Engineer: A tryptophan, set in a helix between a proline and a methionine, stands out on our target, the flagellar protein FliT from Comamonadaceae.

The target sequence is: MLIDRYKAIERSSQQMLQAAQVQDWEGMARWEGVCSAQIAQLQQQAQNESLAPEQRQEKTGILLRILRNDAQVRTLMEPWMGRLEPLLRPPPQTH

The starting nanobody is: QVQLQESGGGLVQAGGSLRLSCAASGSNVAGYILGWYRQAPGKQRELVAHSFGEGFIYYADSVKGRFTISRDNAKNTVYLQMNSLKPEDTAVYYCNARRLGKGEPRPDYWGQGTQVTVSS

Structure prediction before any mutation:
Amino acid sequence: MLIDRYKAIERSSQQMLQAAQVQDWEGMARWEGVCSAQIAQLQQQAQNESLAPEQRQEKTGILLRILRNDAQVRTLMEPWMGRLEPLLRPPPQTH
Amino acid sequence: QVQLQESGGGLVQAGGSLRLSCAASGSNVAGYILGWYRQAPGKQRELVAHSFGEGFIYYADSVKGRFTISRDNAKNTVYLQMNSLKPEDTAVYYCNARRLGKGEPRPDYWGQGTQVTVSS
């Protein structure tokens, strides 16, 4: 189901953050790769599947937490690398 | 130790495109910042773009929207796609790798450079 793909991306983003918090940059890069692949799979599945109305609020909460994780990773990386492009951009509103 | 080998440079007309490649050997580069620098005659070497992982990318303002950095960790390779080239992009382009380590000062690894010449 489409919502399970959002949940999997959130778990991978948490692993990215945990790796960055201990300066395990190789681990962070591995989880970033997993997250990117999961985002691509989500985008492909979302072309042919929609969330139920009751799941849309859950999706919004997941996306906000992913964006917070990404922002924290970028803050942790800033002293080591200059400004970075975001891994995940906020999607357009689809209400 | 990381060894870097650039390829893909050459002569191109203004408005044209080139794709540079940098193959790394000696170590897995997944934990490295991989980047492209350039140096025109009489000028200081400047950062063009660098990448960490698959999605953490920075571009110099002078190349934003025209150049795209990408990497293939399975091939241990970083690329620079250069579109809409201008005469001011004429320079020797260098590949660079720096390990993102725990507070340790580490020397950068550099390739030998590849010449890009953009004629008007």

Analyst: All structures and changes in binding here are computed, not measured. Numbering is sequential along each chain, not an antibody scheme. Substituted positions belong to the binder, and the residues they touch to the target.

Engineer: What about E to L at position 54, in CDR2?

Analyst: The starting design, our baseline, has no reliable pose, so E54 has no assignable contacts. The substitution is predicted to be tolerated, ranking about level. The pose stays uncertain, and the baseline stands.

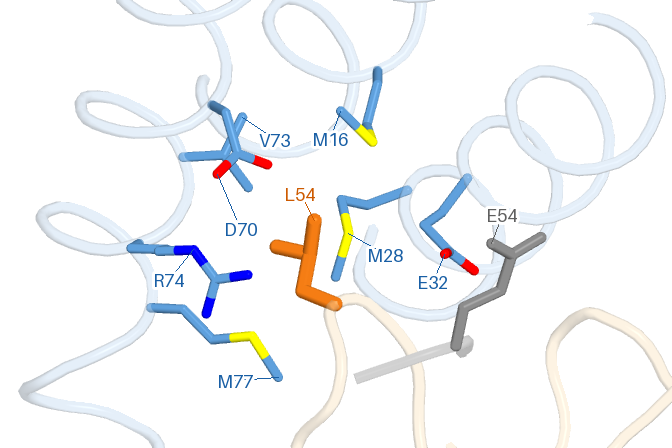
E to L at position 54 near target M28, E32 and R74, with the old side chain gray, the new orange and target residues blue. Each close-up shows one of several predicted models, with close polar atoms joined by dashes; some don't hold up in repeat predictions, and the text doesn't count them.

Engineer: And F to I at position 56, in CDR2, with L to K at position 100, in CDR3?

Analyst: Neither has known partners. The pair ranks lower, again without a dependable pose, and this round cannot separate their effects.

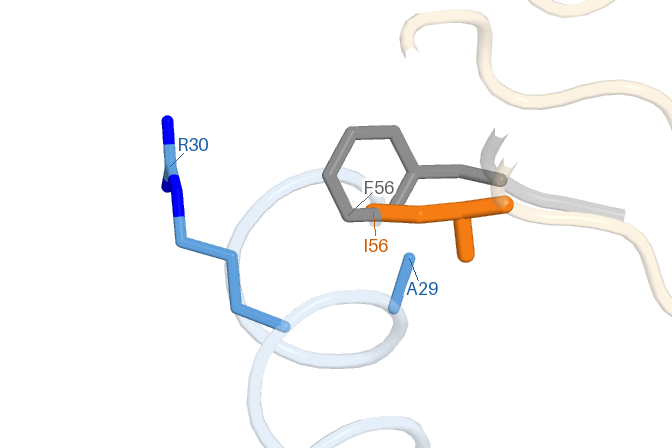
F to I at position 56, with target A29 and R30.

Engineer: G to M at position 53, with G to D at position 101?

Analyst: These glycines, in CDR2 and CDR3, are also unplaced. The variant is computed to be unfavorable. Lost backbone freedom could matter, but no trustworthy contacts show it.

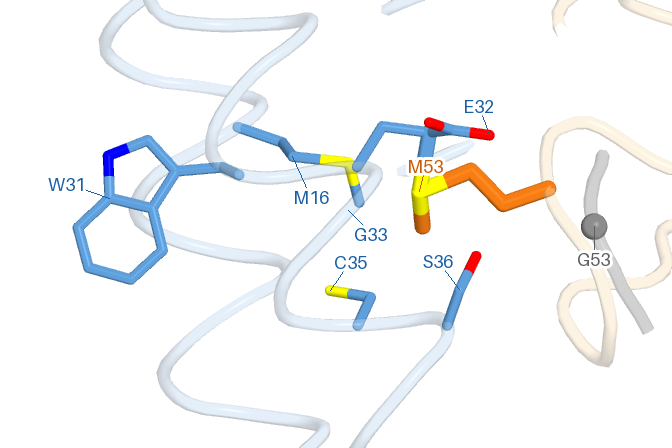
G to M at position 53, with target W31, E32 and S36.

Engineer: In CDR1, what does G to Q at position 31 do?

Analyst: G31 has no established partner. With glutamine the design is less likely to bind, by the model, and no clear pose explains why.

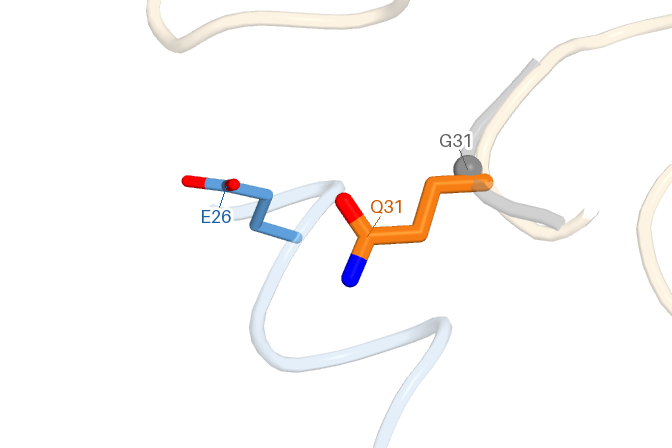
G to Q at position 31, with target E26.

Engineer: Nearby, I to Y at position 33?

Analyst: I33's contacts are unknown too. The larger, aromatic residue ranks lower, and the complex remains unresolved.

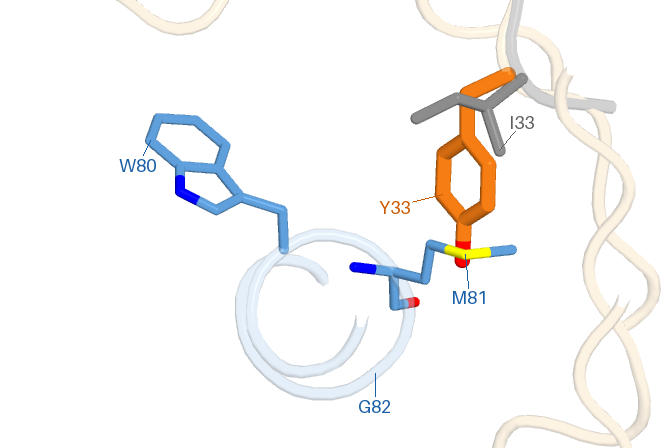
I to Y at position 33, with target W80, M81 and G82.

Engineer: What about L to K at position 100 alone?

Analyst: L100 cannot yet be placed. Lysine is predicted to be damaging, with no settled pose. It may have contributed to the earlier pair's decline.

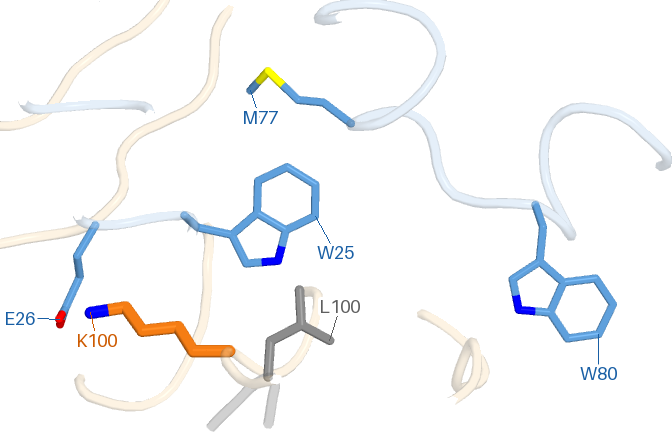
L to K at position 100, with target W25, M77 and W80.

Engineer: A to I at position 30, in CDR1?

Analyst: A30 has no defined contacts. The substitution is predicted to be advantageous and enters the baseline. A credible pose appears, with I30 against E26, A29 and R30. Its longer, branched side chain probably reaches helix surface that alanine cannot.

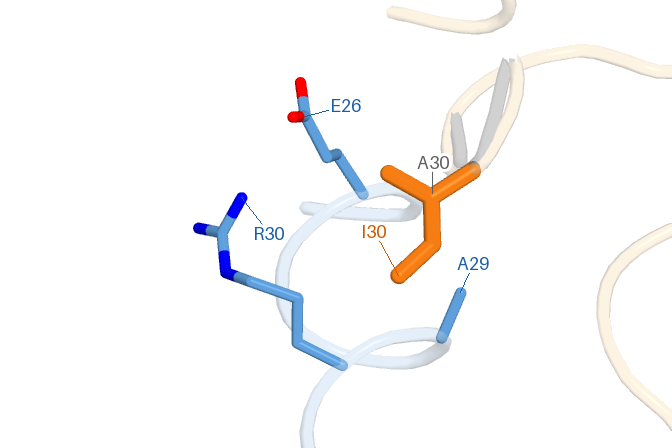
A to I at position 30, with target E26, A29 and R30.

Engineer: How does F to L at position 56 fare?

Analyst: F56 rests against M28, V73, R74, M77 and M81. Leucine ranks far lower, and the pose becomes unreliable. In this baseline, the ring may be needed to span that largely hydrophobic patch.

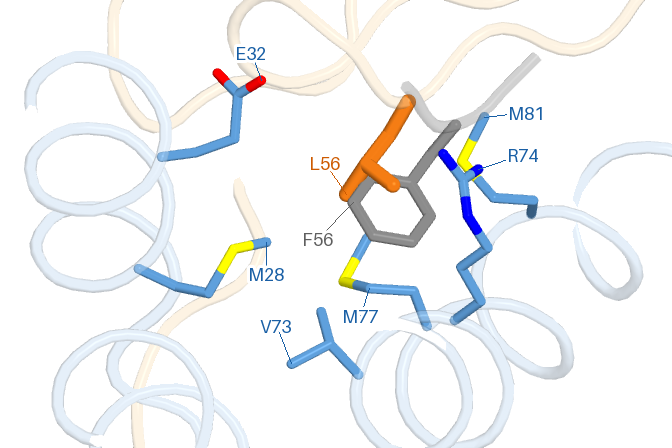
F to L at position 56, with target M28, V73, R74 and M77.

Engineer: And L to P at position 100?

Analyst: L100 touches W25, M77 and W80. The modelled interface improves greatly, and proline is carried forward. P100 lies against both tryptophans and makes a backbone hydrogen bond to W25. The pose shifts: binder R98 bonds to W80's backbone, and binder F56 and Y58 reach E32 and R83, while contacts elsewhere with L84, E85 and E32 go. Proline plausibly stiffens CDR3 while offering a nonpolar ring to the aromatic faces.

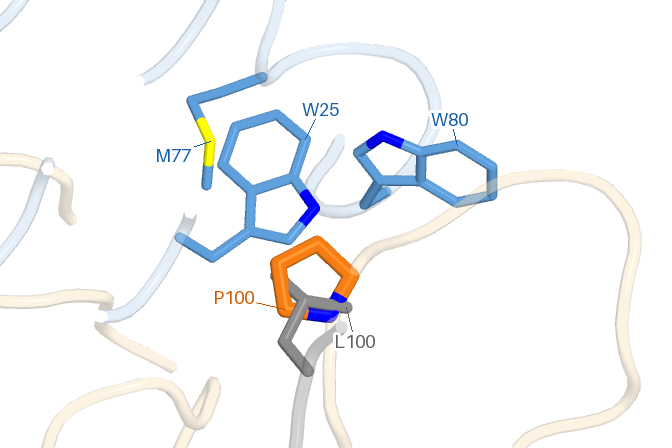
L to P at position 100, with target W25, M77 and W80.

Engineer: Y to I at position 58, in CDR2, with P to S at position 100?

Analyst: Y58 leans on R83, and P100 on the tryptophans. Together the substitutions are computed to be strongly unfavorable, leaving no convincing pose. Losing either ring could be responsible.

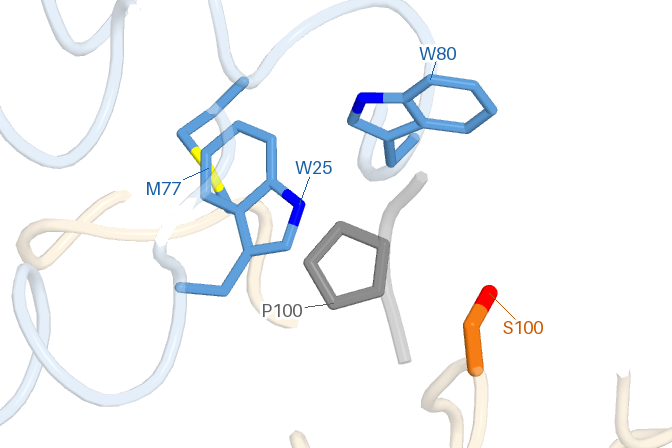
P to S at position 100, with target W25, M77 and W80.

Engineer: Within CDR3, R to V at position 98 and G to L at position 101?

Analyst: R98 hydrogen-bonds to the backbone of W80, a residue G101 only grazes. The modelled interface deteriorates sharply. In a shifted pose, V98 meets L88 and L101 still just brushes W80, while binder H50 and F52 lose their hydrogen bond and packing, respectively, with M81. New hydrophobic contacts apparently fail to compensate, though neither substitution is isolated.

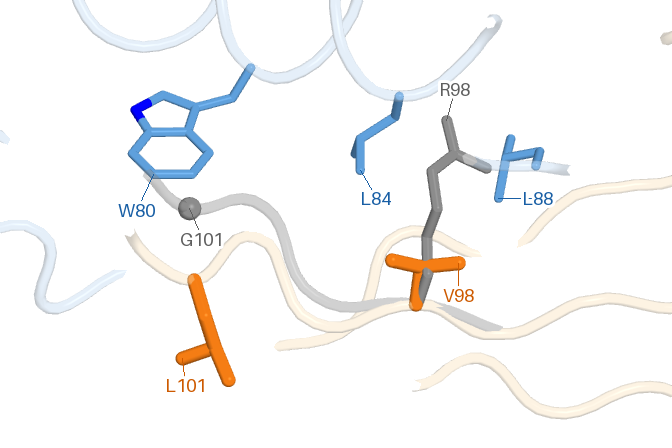
R to V at position 98 and G to L at position 101, with target W80, L84 and L88.

Engineer: I to M at position 33, with F to L at position 52, in CDR2?

Analyst: I33 contacts W80 and M81, while F52 nestles among W25, M28, A29, M77 and M81. This variant is much less likely to bind, by the model, and has no secure pose. Both residues stay hydrophobic, so shape probably matters at one or both sites.

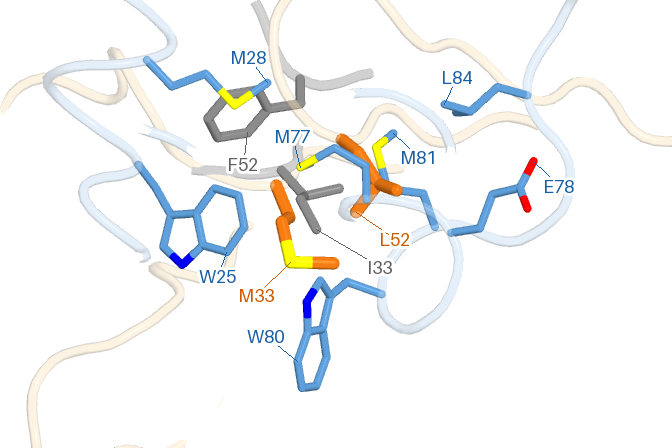
F to L at position 52 and I to M at position 33, with target W25, M28, W80 and M81.

Engineer: What about F to Y at position 52?

Analyst: From that same nonpolar pocket, adding a hydroxyl is predicted to be severely damaging. Y52 hydrogen-bonds to the backbone of W25 and A29, but the pose moves, and binder positions 33, 50 and 52 all lose M81. Satisfying the hydroxyl seems to cost more packing than the bonds repay.

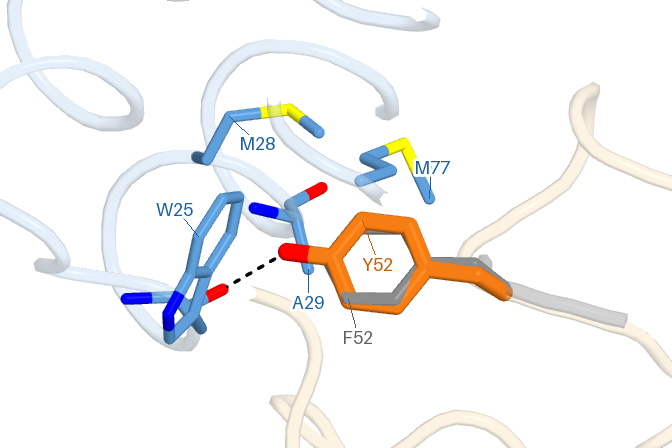
F to Y at position 52, with target W25, M28, A29 and M77.

Engineer: G to F at position 55, with F to L at position 56?

Analyst: G55 makes backbone hydrogen bonds to E32 and R74, and F56 now touches M16, M28, E32, V73, R74 and L84. The pair ranks higher and joins the baseline. F55 keeps those bonds and adds packing on E32, S36 and L87, while L56 covers V73, R74, M77, M81 and L84. Binder I30 trades R30 for A29, and binder Y58 releases R83. Leucine alone was unfavorable earlier, so the neighboring ring may compensate, but P100 has also arrived since.

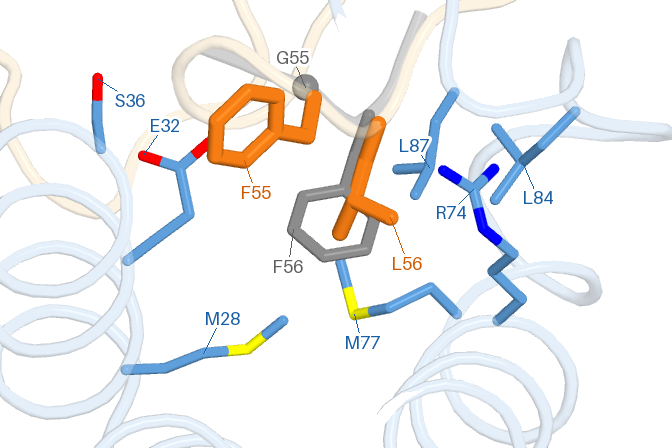
G to F at position 55 and F to L at position 56, with target E32, S36, R74, M77 and L87.

Engineer: L to K at position 56?

Analyst: L56 occupies that mostly nonpolar patch. Lysine is computed to be highly unfavorable, and the pose is no longer dependable. A positive charge probably sits poorly among methionines and beside R74.

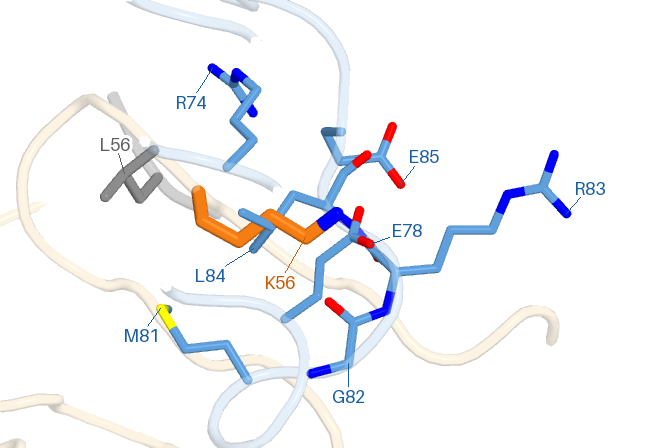
L to K at position 56, with target R74, M81 and L84.

Engineer: And G to K at position 53?

Analyst: G53 makes only glancing contact with E32. The variant ranks far lower. K53 lies against E32 and forms a salt bridge with it, but in a different pose. The original arrangement may have no room for a long side chain here.

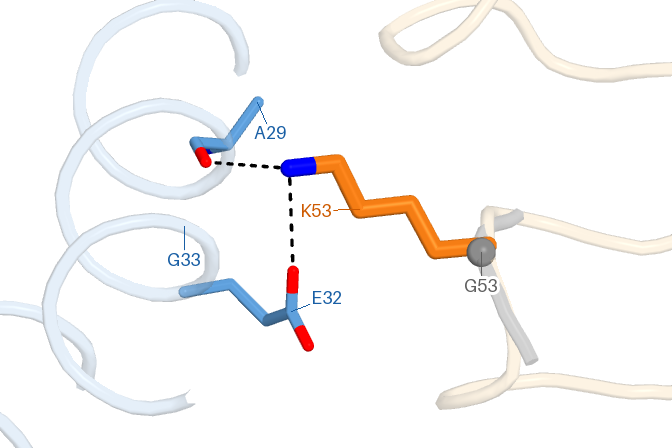
G to K at position 53, with target A29, E32 and G33.

Engineer: Which design comes out best?

Analyst: The one carrying I30, F55, L56 and P100. It ranks far above the start, with a moderately confident predicted interface.

Its sequence is: QVQLQESGGGLVQAGGSLRLSCAASGSNVIGYILGWYRQAPGKQRELVAHSFGEFLIYYADSVKGRFTISRDNAKNTVYLQMNSLKPEDTAVYYCNARRPGKGEPRPDYWGQGTQVTVSS

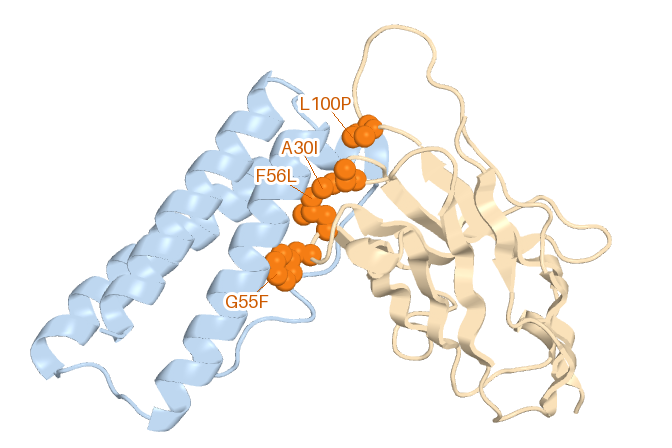
The final complex, with the target pale blue, the binder pale orange and the substituted side chains as orange spheres.

Engineer: So what does this target want?

Analyst: The predictions favor well-fitted nonpolar side chains over its tryptophans and methionines. On the binder, that means phenylalanine at 52 against W25, M28, M77 and M81, proline at 100 against W25 and W80, and isoleucine at 30 against E26 and A29. Phenylalanine at 55 with leucine at 56 extends the cover to V73, L84 and L87.

Polar contacts surround this core. Binder H50 and R98 bond to the backbones of M81 and W80, the binder's backbone at 54 and 55 bonds to E32, and binder I57 and K64 hold E85 through a backbone hydrogen bond and a salt bridge.

The predictions argue against lysine at 53, 56 or 100, a hydroxyl on the ring at 52, and leucine at 56 without its accompanying substitutions. They also disfavor a new hydrogen bond or salt bridge that displaces the surrounding packing.